Changing a minibinder against the thioesterase FadM

The binder covers a largely hydrophobic patch of beta strands, bordered by polar and charged side chains, on the long-chain acyl-CoA thioesterase FadM from Planctomycetota. It is a 65-residue minibinder that meets this surface mainly through helices 1 and 3.

Target sequence: MNAGADRDDRKLPLGQLATSELLKGFPVVIDWPVQWGDQDALGHVNNTVYFRWCESARVAYLQRLGLAAWLNPTVLGPILAQIECNYKRQLHFPDSVLIGTRITRLGKTSLSMEHAIVSNAQNAIVAESSSVIVVFNYQTQRPALIPNEVRTAIEGLEGRMLADN

Starting binder: MEEQLKMRKVLVKFLKEELPEEEYQKYKGKGKKMVEAMAKGDEEEAMKYYLEIAERAVEVAIALD

A model of the two together, with the target as the first chain:
């Protein structure tokens, strides 16, 4: 009988369950450590770190859609702009974050994406971000329609219809 | 930043095709400033210029939608 067995078959602590509930409605969630070096001279996590976390979360979303090829596009791939980021609480080492990602709108060639970043230590949302992604054909150098299979995959992952947004 | 450097070329070329010449030159200039910032190791400044270009490109692309 192994004295450390409860670490291996880990039951979620109550705080982790509560933190996970803050990301209800986000079909893709990743976790990421806050590193000591992520902090700036003011003693809290630099805003550029939040951008990189959202980038990682967006990659995870694309991978869940089977769109890993879009990370190095030859024909279709994304153009991204970050439209808004709302920083609600400061972060400090030591901590870890959960980053939830969801799609909230599907247009003809564009979609809207949201991120929520949760501090495990604070049990709270510390930042929210929104962005627009345009599907782009790198051969023609013009926007392209979101492929129907991608629309279907997104709606399947989100568990709802998003068409005509 | 290497991905953003490649992408900024694509975005500026797209804007050249869609914007009036005067406005295009503004974004061509921002692309040049991004490259200059990276040469100095200033990733924060480079990201700022990249995002200005990307936001305009997305605005234009949505308007074509």
């Amino acid at each position: 009988m192994n004295a450390g067995a409860d670490r291996d078959d880990r039951k979620l602590p109550l705080g982790q369950l509560a933190t996970s509930e803050l990301l209800k409605g986000f079909p893709v969630v990743i976790d990421w450590p806050v590193q000591w070096g992520d902090q700036d001279a003011l003693g809290h996590v630099n805003n550029t770190v939040y951008f990189r976390w959202c980038e990682s979360a967006r990659v995870a979303y694309l991978q869940r859609l089977g769109l890993a090829a879009w990370l190095n596009p030859t024909v279709l791939g994304p153009i991204l702009a970050q439209i808004e980021c709302n920083y609600k609480r400061q972060l400090h080492f030591p901590d870890s974050v959960l980053i939830g990602t969801r799609i909230t709108r599907l247009g003809k060639t564009s979609l809207s994406m949201e991120h929520a970043i949760v501090s495990n230590a604070q049990n709270a949302i510390v930042a929210e971000s929104s962005s627009v992604i345009v599907v782009f054909n790198y051969q023609t150098q013009r926007p392209a329609l979101i492929p129907n299979e991608v629309r279907t995959a997104i709606e399947g992952l989100e568990g709802r219809m998003l068409a005509d947004n | 930043m290497e991905e953003q450097l490649k992408m900024r070329k694509v975005l500026v070329k797209f804007l050249k095709e869609e914007l009036p010449e005067e406005e295009y030159q503004k974004y061509k200039g921002k692309g040049k400033k991004m490259v200059e910032a990276m040469a100095k190791g200033d990733e924060e400044e480079a990201m700022k210029y990249y995002l200005e270009i990307a936001e305009r490109a997305v605005e234009v692309a949505i308007a074509l939608d």

All structures and effects on binding described here are inferred by computation, not measured. Each mutant is made from the baseline, meaning the best design so far, and compared with it. Residues belong to the binder unless marked as the target's.

The first mutant, Val58Trp in helix 3, is predicted to weaken binding. Valine rests against target Ala81, Val132 and Val134, whereas with tryptophan the binder cannot be placed reliably. The large indole ring probably does not fit there, and the starting design remains the baseline.

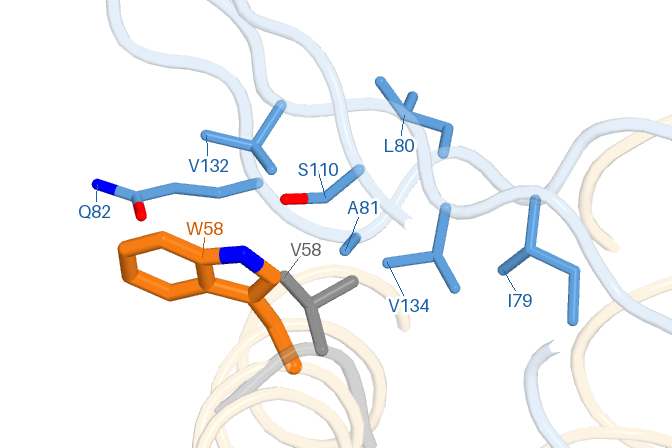
Val58Trp near target Ala81, Val132 and Val134, with the old side chain gray, the new one orange and target residues blue. In every panel, a dashed line is a polar contact in that particular model; a bond that most other predictions lack is treated as absent in the text.

Ala61Lys, a turn further along, has a negative predicted effect. Alanine sits against target Val134 and Pro143, and the lysine mutant has no dependable bound position. A long, charged side chain seems ill suited to this close, nonpolar contact, so alanine stays.

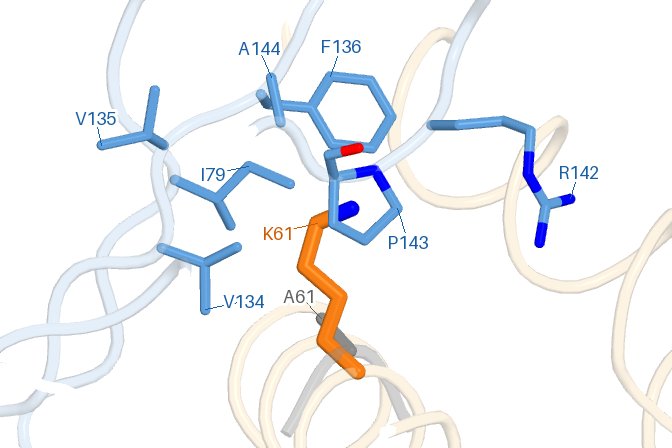
Ala61Lys, overlaid on the baseline's pose, near target Val134, Phe136 and Pro143.

With Arg8Met in helix 1, the modelled interface improves greatly. Neither side chain touches the target consistently, so direct contacts do not explain the gain. Elsewhere, Leu51 meets target Phe51, Val58 reaches target Ile79 and Leu80, and Glu3 is no longer near the like charge of target Glu55, although Val10 loses target Phe136. This mutant becomes the baseline.

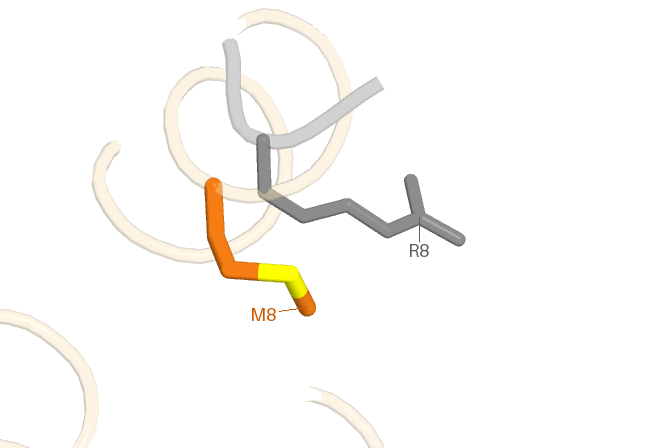
Arg8Met, with no target residue near enough to be drawn.

Glu43Met in helix 3 is predicted to weaken binding sharply. Glutamate forms a salt bridge with target Arg52, while neutral methionine finds no lasting partner, and Gln4 also leaves target Phe51. Losing the charge pair is a plausible cause, and the change is dropped.

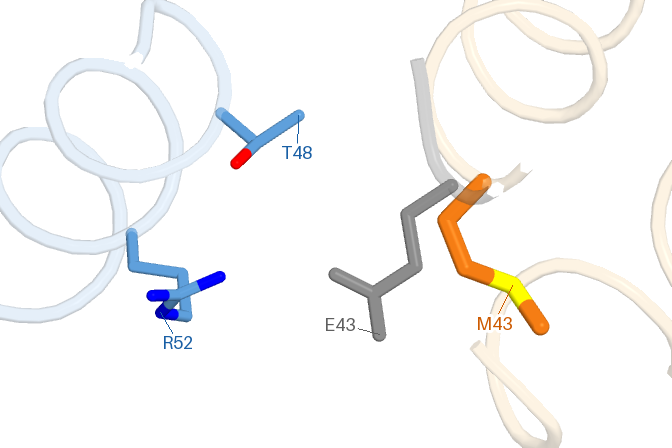
Glu43Met beside target Thr48 and Arg52.

The next mutant combines Glu3Gln and Met7Asn in helix 1, and the predicted effect is positive. Glu3 has no stable contact, whereas Gln3 brushes target Leu71, Pro73 and Tyr138. Met7 only grazes the surface, but Asn7 settles against target Ile79 and Tyr138 and hydrogen bonds to the tyrosine. Val10, Leu11 and Phe14 each gain contact, while Gln4, Val58 and Ile62 lose some. Helix 1 may be better seated, though neither change can be credited alone. Both enter the baseline.

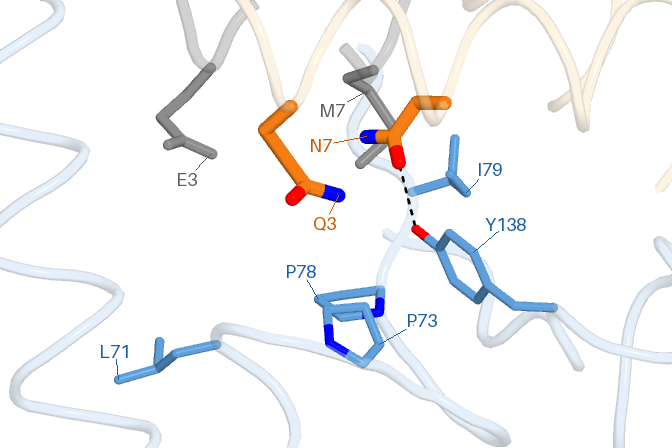
Glu3Gln and Met7Asn with target Leu71, Pro73, Ile79 and Tyr138.

Asn7Phe revisits one of these positions, and the modelled interface deteriorates markedly. Phenylalanine still lies against target Ile79 and Tyr138, but its ring cannot supply the hydrogen bond, and Leu11 loses target Phe136. Taken with the earlier methionine, this suggests that a compact polar group suits the site better than hydrophobic bulk. Asn7 is kept.

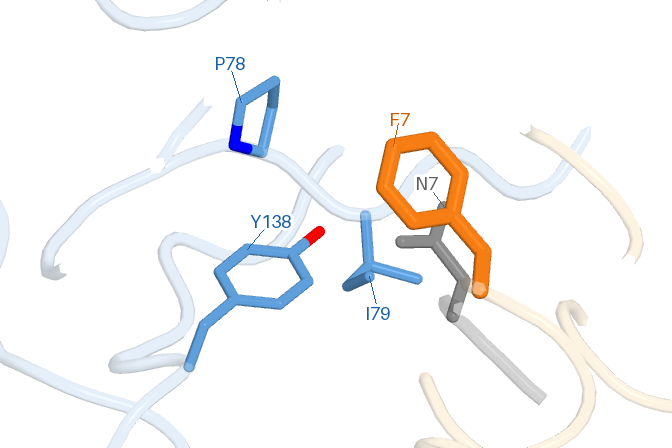
Asn7Phe beside target Pro78, Ile79 and Tyr138.

For Ala61Val in helix 3, the predicted effect is strongly negative. Valine keeps alanine's contact with target Pro143 but not with target Val134. Val58 loses that same partner, and Asp65 loses its hydrogen bond to target Thr109. Since both lysine and valine fare worse, the site probably has room only for a very small side chain, and alanine remains.

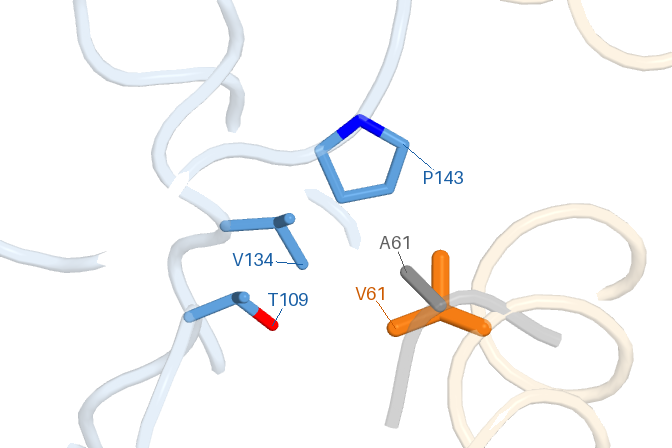
Ala61Val with target Thr109, Val134 and Pro143.

Tyr50Phe removes a hydroxyl group from helix 3 and is predicted to weaken binding considerably. Tyrosine lightly touches target Ile79, and phenylalanine skims both target Ile79 and Leu80. Ala54 and Asp65 gain contacts, while Asn7 no longer nestles against target Tyr138. These small differences do not readily explain so large an effect. The baseline keeps tyrosine.

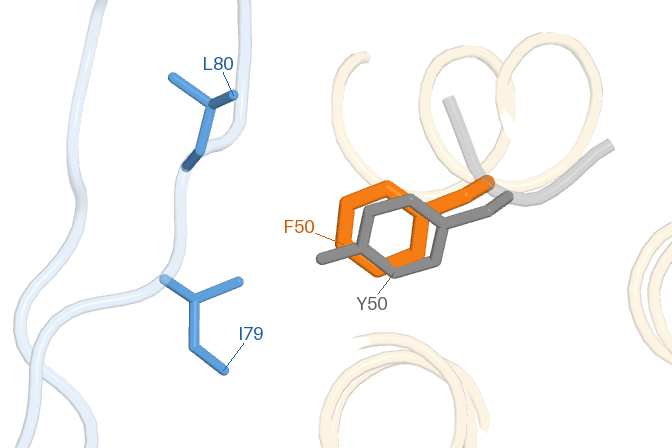
Tyr50Phe near target Ile79 and Leu80.

With Ile62Tyr, near the end of helix 3, the modelled interface deteriorates substantially. Isoleucine only just reaches target Ser110, Val132 and Val134. Tyrosine does more locally, pressing on target Thr109, Val134 and Pro143 and hydrogen bonding to the threonine. However, the binder shifts, taking Val10 and Lys13 off target Gln141 and Phe14 off target Phe136. The local gain appears to come at the expense of helix 1, and the change is discarded.

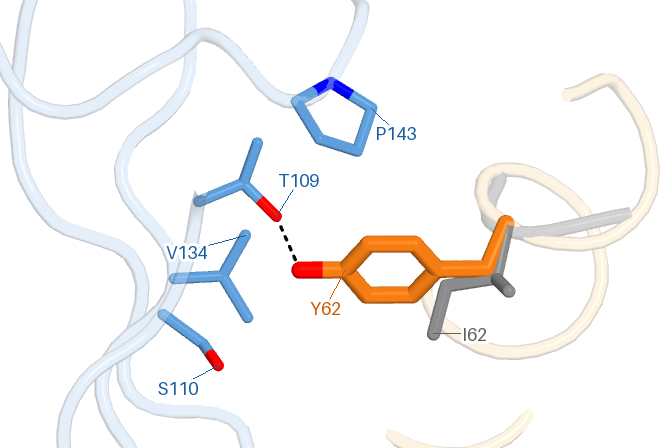
Ile62Tyr near target Thr109, Val134 and Pro143, with the baseline binder overlaid on the new pose.

Glu18Arg reverses a charge in helix 1, with a large negative predicted effect. The salt bridge to target Arg142 gives way to neighboring positive charges, which presumably repel. Asn7 also loses its hydrogen bond to target Tyr138. Added contacts at Asp65 apparently do not compensate, so glutamate stays.

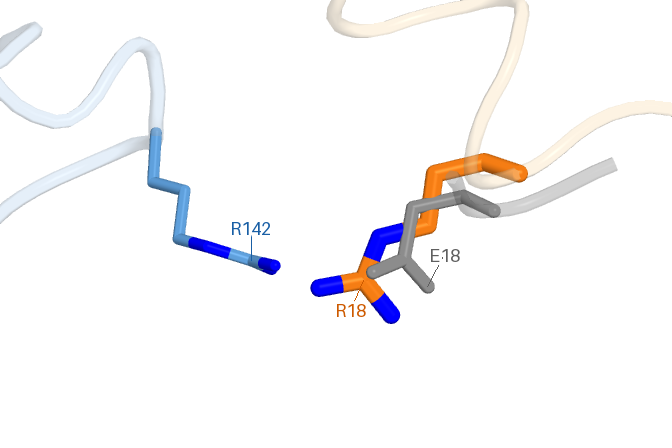
Glu18Arg beside target Arg142.

Leu11Ser in helix 1 and Ala54Ser in helix 3 are together predicted to weaken binding greatly. Leucine lies against target Ile79 and Phe136, but the short, polar Ser11 holds no regular contact, and Asn7 comes away from target Ile79 and Tyr138. Residue 54 grazes target Leu80 and Ala81 in either form. Lost hydrophobic packing at position 11 is the likelier cause, although this mutant does not isolate it. Neither change is kept.

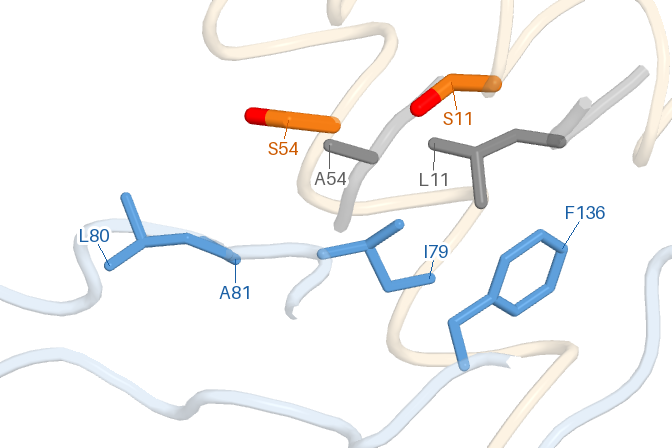
Leu11Ser and Ala54Ser with target Ile79, Leu80, Ala81 and Phe136.

Leu11Phe puts a larger hydrophobic residue at the same helix 1 position, and the predicted effect is strongly negative. Leucine's fit against target Ile79 and Phe136 is replaced by a complex too uncertain to interpret. Hydrophobicity alone seems insufficient, perhaps because a flat, rigid ring cannot occupy the space of a branched chain. The baseline stands.

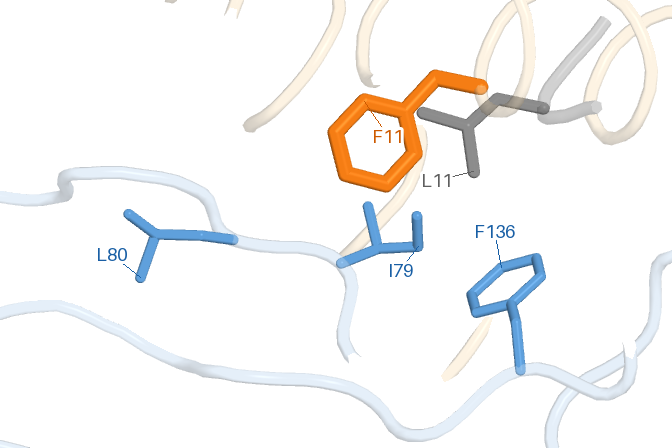
Leu11Phe near target Ile79, Leu80 and Phe136.

When Leu11Tyr is paired with Ile62Ala, the modelled interface deteriorates severely. Tyr11 keeps target Ile79 and hydrogen bonds to the backbone of target Leu80, but gives up target Phe136, and Asn7 again loses its partners. Ala62 retains only a faint touch on target Val134. The two effects cannot be separated, but all the mutants at position 11 are consistent with a preference for leucine's size and shape. Both changes are set aside.

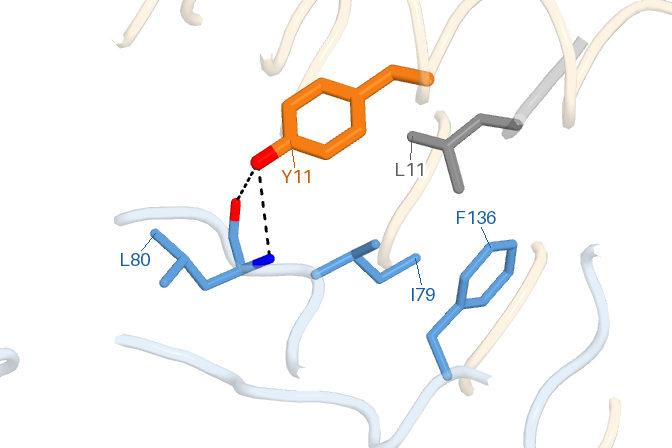
Leu11Tyr with target Ile79, Leu80 and Phe136.

Val10Met in helix 1 is predicted to strengthen binding. Methionine preserves valine's contacts with target Tyr138 and Gln141 and extends to target Ile79 and Phe136. Its longer, flexible chain probably reaches hydrophobic surface without crowding its neighbors. Ile62 gains contact with target Ser110, while Lys13 leaves target Gln141. The mutant becomes the baseline.

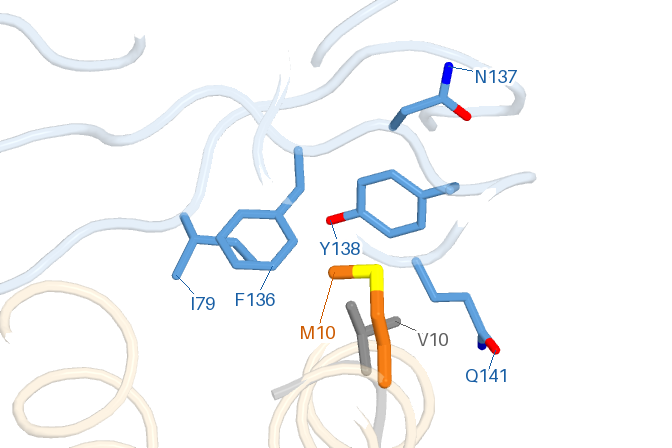
Val10Met among target Ile79, Phe136, Tyr138 and Gln141.

Phe14Ile, one turn further along, has a markedly negative predicted effect. The phenyl ring spans target Phe136, Arg142 and Pro143, whereas isoleucine reaches only the first of these. The binder shifts and makes new contacts through helix 3, but Asn7, Leu11 and Ala61 all lose packing. The broad ring may help fix the binder's orientation, and it is retained.

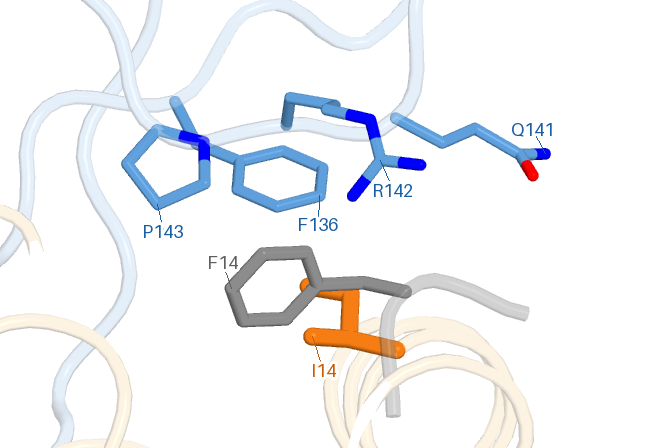
Phe14Ile beside target Phe136, Arg142 and Pro143.

Lys6Arg in helix 1 leaves predicted binding essentially unchanged. Both residues hydrogen bond to the backbone of target Pro73 and lie along target Tyr138, so either long, positive side chain appears to serve. The baseline keeps lysine.

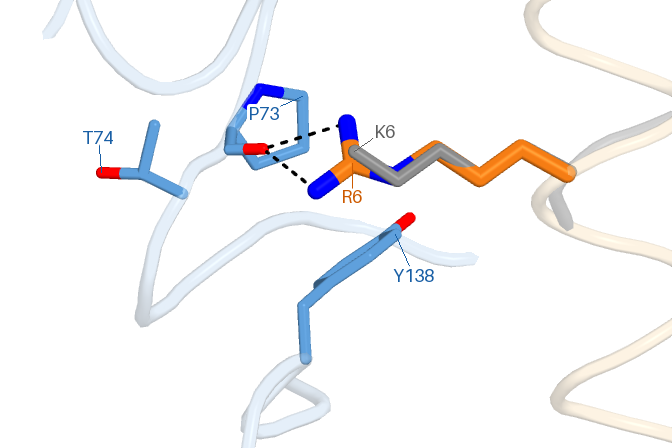
Lys6Arg with target Pro73, Thr74 and Tyr138.

The best design overall carries Glu3Gln, Met7Asn, Arg8Met and Val10Met. Its interface is modelled with confidence, and it is predicted to bind far better than the starting design.

Final binder: MEQQLKNMKMLVKFLKEELPEEEYQKYKGKGKKMVEAMAKGDEEEAMKYYLEIAERAVEVAIALD

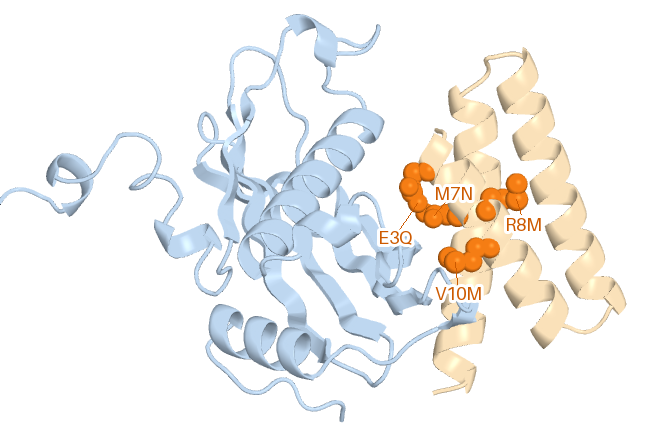
The whole final complex, with the target pale blue, the binder pale orange and side chains that differ from the start as orange spheres.

The predictions favor a binder that fits closely over target Ile79, Val134, Phe136 and Pro143. On helix 1, this means a flexible methionine at position 10, leucine at 11 and an aromatic ring at 14. On helix 3, it means compact residues, with valine at 58, alanine at 61 and isoleucine at 62.

Around that core, the predictions favor matched polar groups: Asn7 hydrogen bonding to target Tyr138, lysine or arginine at 6 for the backbone of target Pro73, and Glu18 facing target Arg142. Glu17 joins that salt bridge in the final model and Asp65 bonds to target Thr109, though neither is varied. Gln3 is favored in company with Asn7, and Met8, Glu43 and Tyr50 are preferred despite having no firm contact in the final interface. The changes to avoid are added bulk at 58, 61 or 62, aromatic rings at 7 or 11, loss of the ring at 14 and a positive charge at 18. A new local contact seems to be worth little if it unseats helix 1.